Biochemist: The target is a bacterial periplasmic mercury ion-binding protein, and the binder is an antibody Fv.

Target sequence: MNTRLFGFAVLLSSFLFTPVAYSATQTVTLGVPDMYCEVCPITVKKSLVKVPGVSKVNVSLESKEAVVTFDDAKTNVSLLMDATKNAGYPSTVKPPRGK

Starting design: VH: QVQLQESGPGLVKPSETLSLTCTVSGYSITSGGAWNWIRQPFGKGLEWMGYIDFSGSTKFNPSLKNRVTISRDTSKNQFSLKLSSVTAADTAVYYCARTNSYGALDYWGQGTTVTVSS VL: DIQMTQSPSSLSASVGDRVTITCRASQDINNQLNWYQQKPGKAPKLLIYYASSLQSGVPSRFSGSGSGTDYTFTISSLQPEDIATYFCQQNLGGTFTFGGGTKLEIK

Where do they meet?

Structural biologist: The site centers on the target stretch from Asp34 to Thr43, where a loop runs into a helix. Leu61, Glu62 and Lys64 face VH, while Ala87, Gly88 and Tyr89 face VL. Numbering is sequential along each chain. All structures and outcomes here are computed, not measured, with each design scored at its predicted interface.

Biochemist: What does the first trial, VL Gly93Ala in CDR-L3, do?

Structural biologist: Predicted binding is essentially unchanged. Glycine's backbone hydrogen bond to target Tyr89 gives way to glancing contacts with Asp34 and Gly88. The starting sequence remains the working design, against which each trial is compared.

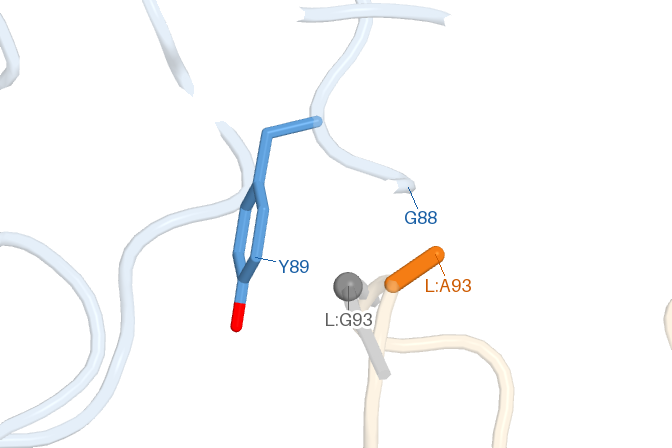
VL Gly93Ala, with the old residue in gray, the new one in orange, and target Gly88 and Tyr89 in blue. Throughout, dashed lines are the polar contacts of just the one model drawn; the text counts only contacts that most of the models share.

Biochemist: And VH Gly32Arg, in CDR-H1?

Structural biologist: It ranks better and becomes the working design. Glycine has no stable target contact, whereas arginine lies against target Glu38 and Leu61 and forms a salt bridge with Glu38. Its reach and charge appear to suit this acidic patch. VL Gln32 also gains a hydrogen bond to target Tyr89.

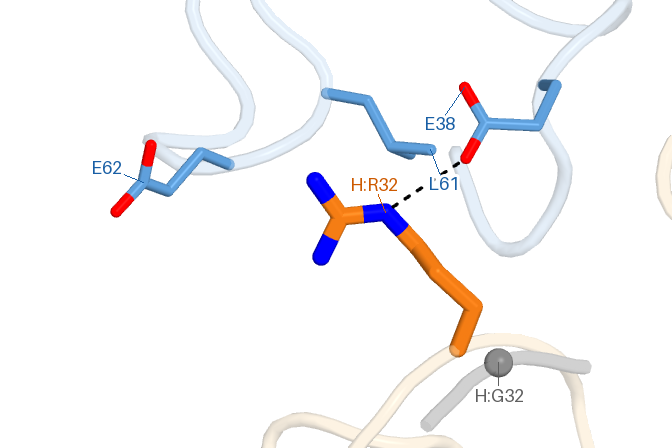
VH Gly32Arg with target Glu38, Leu61 and Glu62.

Biochemist: What about VH Ser57Gly, in CDR-H2?

Structural biologist: It ranks about the same, so serine stays. Only faint contacts with target Pro33 and Lys64 disappear, and VH Ser55 picks up a hydrogen bond to that lysine.

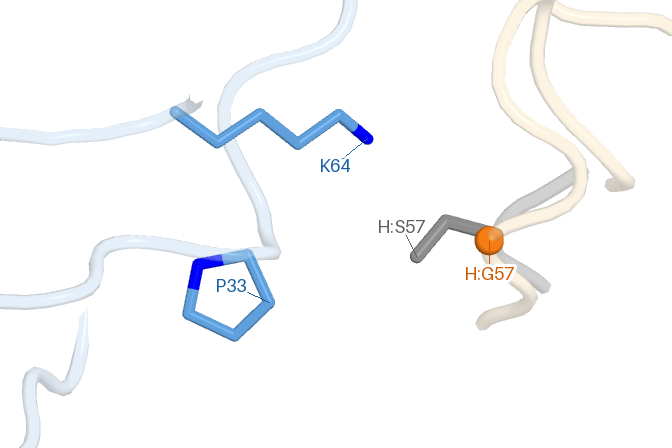
VH Ser57Gly with target Pro33 and Lys64.

Biochemist: How does VH Arg32Tyr compare?

Structural biologist: The two are about level by the score, and arginine is kept. Tyrosine gives up the salt bridge but rests against target Glu38, Leu61 and Glu62. New hydrogen bonds may compensate: one joins the backbones of VH Gly33 and target Tyr36, and another links VH Ser55 to target Lys64.

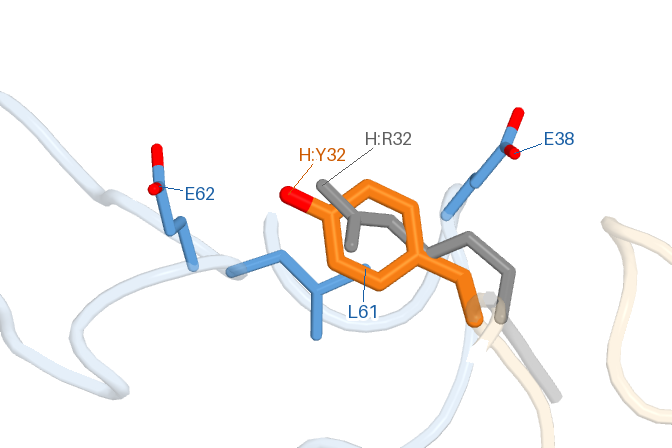
VH Arg32Tyr with target Glu38, Leu61 and Glu62.

Biochemist: What happens with VH Tyr51Lys and VH Ser55Val together, both in CDR-H2?

Structural biologist: Predicted binding is greatly reduced. In the working design, VH Tyr51 packs against target Tyr36 and VH Ser55 grazes target Lys64. The variant cannot be placed reliably, so its contacts are unknown. Lost aromatic packing is plausible, but neither mutation can be singled out.

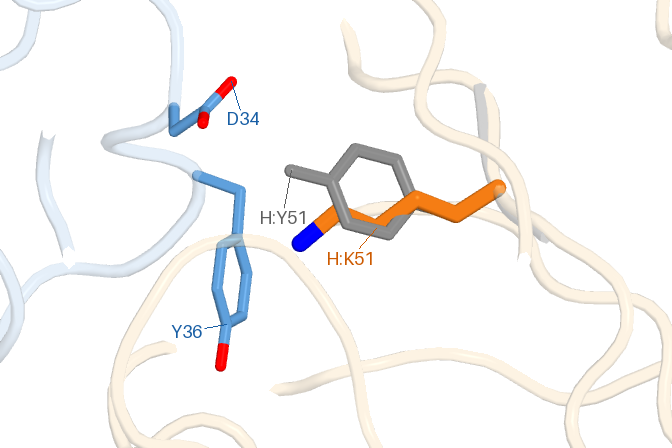
VH Tyr51Lys, overlaid on the earlier pose, with target Asp34 and Tyr36.

Biochemist: And VH Arg32Trp?

Structural biologist: It is inferior by the score. Tryptophan loses arginine's salt bridge and packs against target Glu38, Leu61 and Glu62. Tyrosine does the same without penalty, so these contacts alone don't explain the drop. Perhaps the larger ring fits less comfortably.

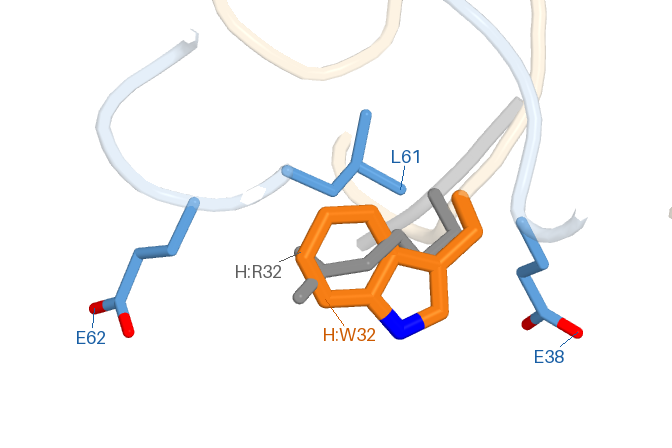
VH Arg32Trp with target Glu38, Leu61 and Glu62.

Biochemist: What comes of pairing VH Ser55Asp with VL Ile29Val, in CDR-L1?

Structural biologist: The pair is predicted to improve binding, and both enter the working design. Aspartate turns serine's faint contact with target Lys64 into a salt bridge, while VL residue 29 has no lasting target contact in either form. Elsewhere, VH Ser57 hydrogen-bonds to target Lys64, VL Asn30 meets target Thr43, and a hydrogen bond joins the backbones of VL Gly94 and target Gly88. Charge pairing is an attractive explanation, but this trial doesn't separate the mutations.

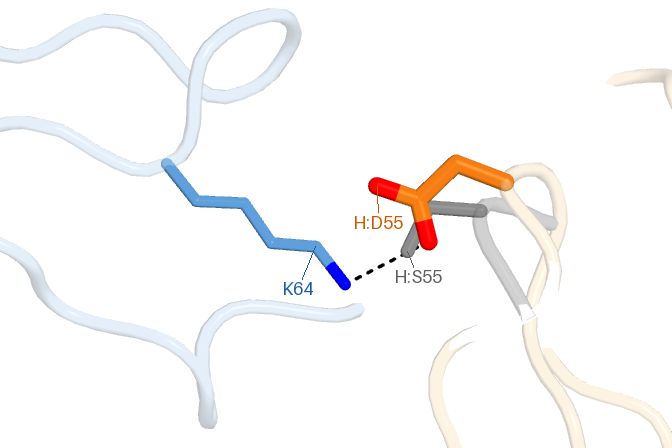
VH Ser55Asp with target Lys64.

Biochemist: How about VL Gln32Tyr, also in CDR-L1?

Structural biologist: It is superior by the score and is carried forward. Glutamine hydrogen-bonds to target Thr43 and Tyr89. Tyrosine bonds to Thr43 and the backbone of target Val39, and also packs against Thr43, so it probably helps by combining a broad ring with a polar tip at this helix. VL Asn30 trades its Thr43 contact for a hydrogen bond to the target's Ala87 backbone. The gain comes despite VH Arg32 losing its salt bridge to target Glu38, and VH Lys59 its packing against target Asp34.

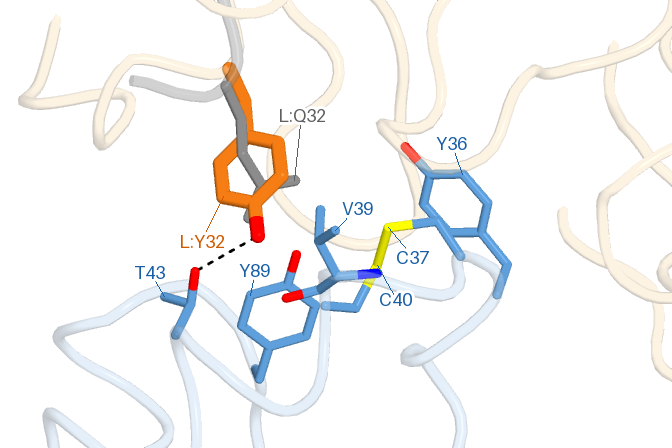
VL Gln32Tyr with target residues including Val39, Thr43 and Tyr89.

Biochemist: What does VL Leu92Ser do in CDR-L3?

Structural biologist: It ranks far worse. Leucine covers target Ala87, Gly88 and Tyr89, while serine only brushes the first two, suggesting that this surface needs nonpolar bulk. VL Asn30 also loses its bond to target Ala87, though VH Lys59 regains its packing against target Asp34.

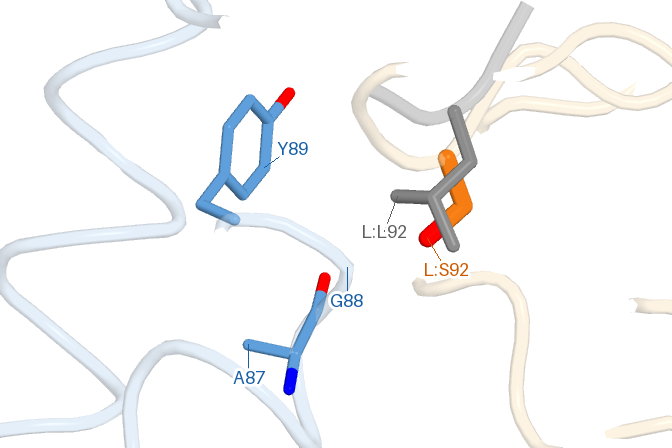
VL Leu92Ser with target Ala87, Gly88 and Tyr89.

Biochemist: And VH Tyr102Ser, in CDR-H3?

Structural biologist: That is computed to be highly unfavorable. Tyrosine sits against target Val39, and serine is probably too small to cover that hydrophobic side chain. The variant's placement is too uncertain to confirm this.

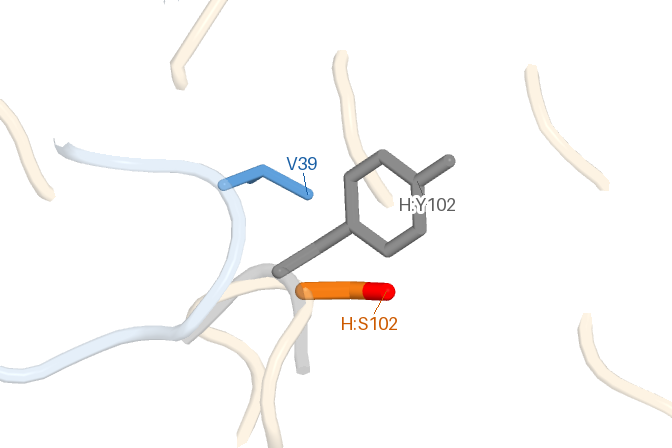
VH Tyr102Ser, overlaid on the earlier pose, with target Val39.

Biochemist: What about VH Asp53Leu in CDR-H2 with VH Gly103Leu in CDR-H3?

Structural biologist: Together they are predicted to impair binding severely. The aspartate forms a salt bridge with target Lys64, and the glycine lightly touches target Tyr36 and Cys37. No dependable arrangement emerges for the variant. Lost charge pairing, crowding or both could be responsible.

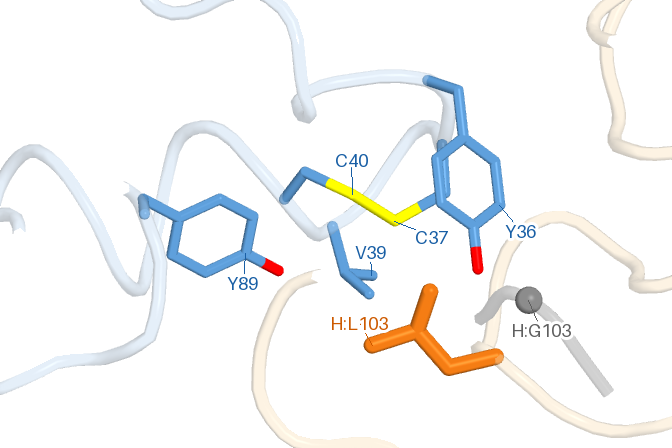
VH Gly103Leu with target residues including Tyr36 and Cys37.

Biochemist: How do VH Phe54Leu, in CDR-H2, and VL Gly93Asp fare together?

Structural biologist: They rank far worse. The phenylalanine packs against target Tyr36, Leu61 and Lys64, while the glycine skims target Asp34, Tyr36, Gly88 and Tyr89. Leucine may fill the ring's space poorly, or aspartate may repel Asp34, but the new contacts are uncertain and the effects can't be separated.

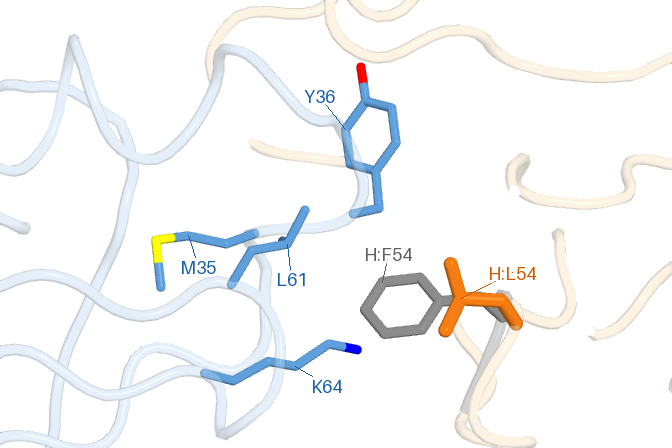
VH Phe54Leu, overlaid on the earlier pose, with target Met35, Tyr36, Leu61 and Lys64.

Biochemist: And VH Ser57Asp?

Structural biologist: Predicted binding is sharply reduced. Serine only grazes target Lys64, and the variant has no trustworthy docked position. Since glycine is tolerated in the earlier trial, the trouble probably lies in what aspartate adds, perhaps too much negative charge beside VH Asp53 and Asp55.

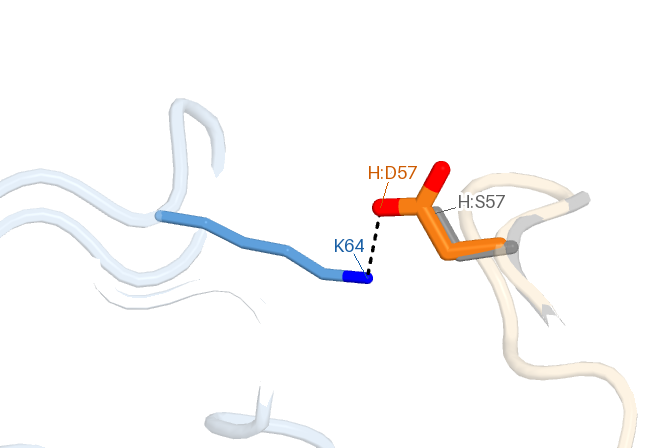
VH Ser57Asp with target Lys64.

Biochemist: What does VH Tyr102Asn give?

Structural biologist: A design far inferior by the score. As with serine, its contacts cannot be assigned reliably. Both results suggest that a small polar side chain cannot replace the ring against target Val39.

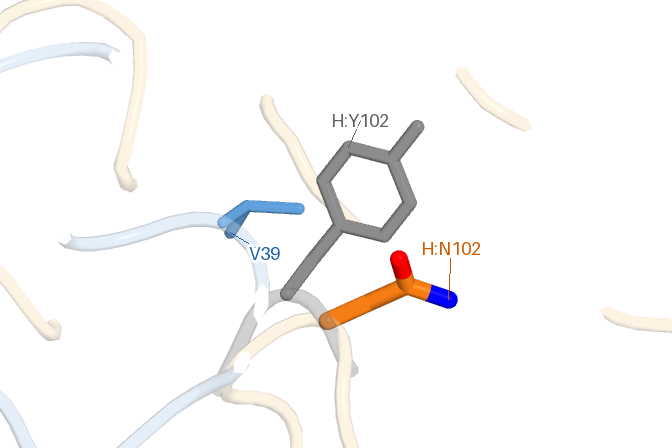
VH Tyr102Asn with target Val39.

Biochemist: How about VH Gly103Asn?

Structural biologist: It is computed to be strongly unfavorable. Where glycine hardly touches, asparagine packs against target Tyr36 and Cys37 and hydrogen-bonds to Tyr36. VH Gly33 and Asp53 also gain contacts with that tyrosine, and VH Arg32 regains its bridge to target Glu38. However, VL Asn91 loses its hydrogen bonds to target Tyr36, and VL Asn30 its bond to target Ala87. The added side chain seems to disrupt interactions worth more than those it creates.

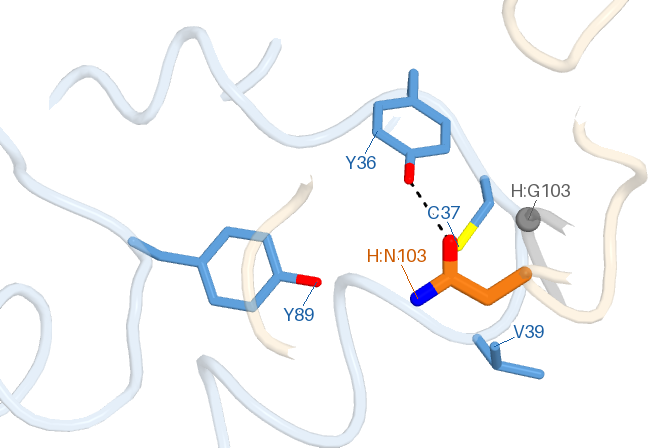
VH Gly103Asn with target Tyr36, Cys37, Val39 and Tyr89.

Biochemist: And VH Tyr51Asn?

Structural biologist: It ranks much worse. Tyrosine packs against target Tyr36, whereas asparagine makes no consistent target contact, and VH Ala34 loses its packing there too. The ring likely helps form the pocket around the target's tyrosine.

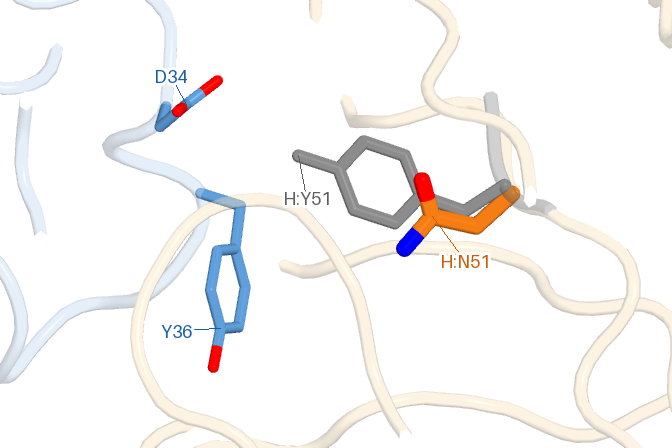
VH Tyr51Asn with target Asp34 and Tyr36.

Biochemist: What happens with VH Phe54Asp?

Structural biologist: It is predicted to impair binding greatly. It removes the ring lying against target Tyr36, Leu61 and Lys64, and the resulting complex is too uncertain to read. A short, charged side chain presumably cannot replace that nonpolar packing, even with a lysine nearby.

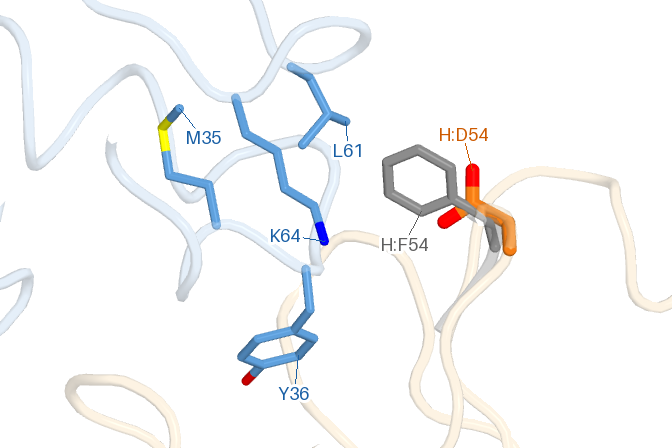
VH Phe54Asp, overlaid on the earlier pose, with target Met35, Tyr36, Leu61 and Lys64.

Biochemist: And VH Thr99Met, in CDR-H3?

Structural biologist: Predicted binding is much reduced. Threonine just brushes target Tyr36. Methionine packs against it, but VH Ala34 and Phe54 no longer do, so the longer side chain may push it out of its pocket. A restored salt bridge between VH Arg32 and target Glu38 does not make up the difference.

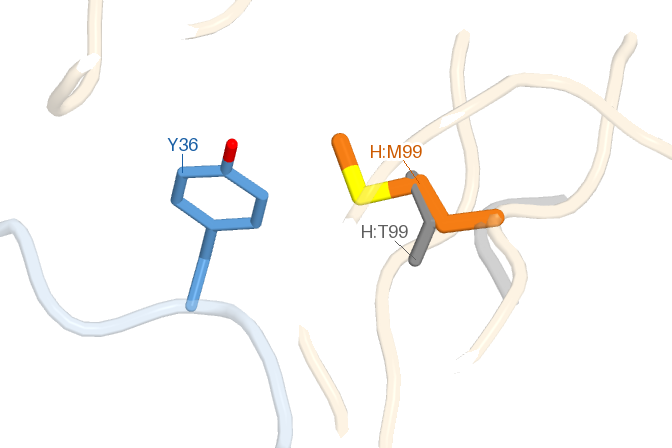
VH Thr99Met with target Tyr36.

Biochemist: Which design is best overall?

Structural biologist: The one carrying VH Gly32Arg, VH Ser55Asp, VL Ile29Val and VL Gln32Tyr. It ranks far better than the start, with moderate confidence in its predicted interface.

Its sequence: VH: QVQLQESGPGLVKPSETLSLTCTVSGYSITSRGAWNWIRQPFGKGLEWMGYIDFDGSTKFNPSLKNRVTISRDTSKNQFSLKLSSVTAADTAVYYCARTNSYGALDYWGQGTTVTVSS VL: DIQMTQSPSSLSASVGDRVTITCRASQDVNNYLNWYQQKPGKAPKLLIYYASSLQSGVPSRFSGSGSGTDYTFTISSLQPEDIATYFCQQNLGGTFTFGGGTKLEIK

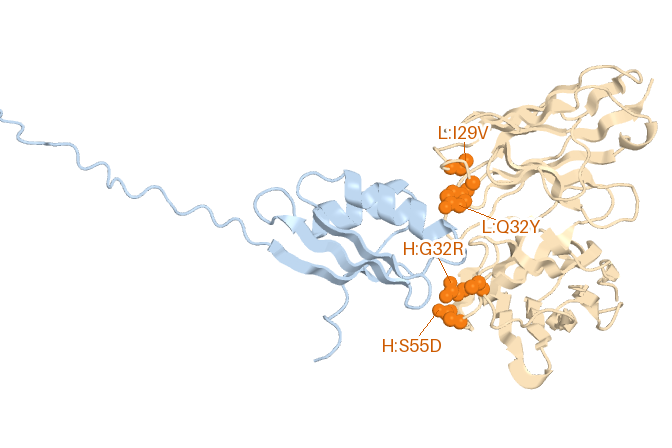
The whole final complex, with the target pale blue, the binder pale orange and side chains that differ from the start as orange spheres.

Biochemist: So what does this target want from a binder?

Structural biologist: The predictions favor a snug pocket for target Tyr36, lined by VH Ala34, Tyr51 and Phe54 and VL Phe96, with hydrogen bonds from VL Asn91. Around it, they favor an aromatic ring at VH 102 against target Val39, nonpolar bulk at VL 92 over target Ala87 to Tyr89, and tyrosine at VL 32 against target Thr43.

Complementary charges complete the modelled interface: VH Asp53 and Asp55 with target Lys64, VH Lys59 with target Asp34, and VH Arg32 now with target Glu62. Tyrosine does about as well as arginine at VH 32 where it is tried, but tryptophan does not.

The predictions argue against replacing the packing residues with small polar ones, adding another acid at VH 57, or enlarging VH Thr99 or Gly103, where new contacts with target Tyr36 come at the expense of existing ones.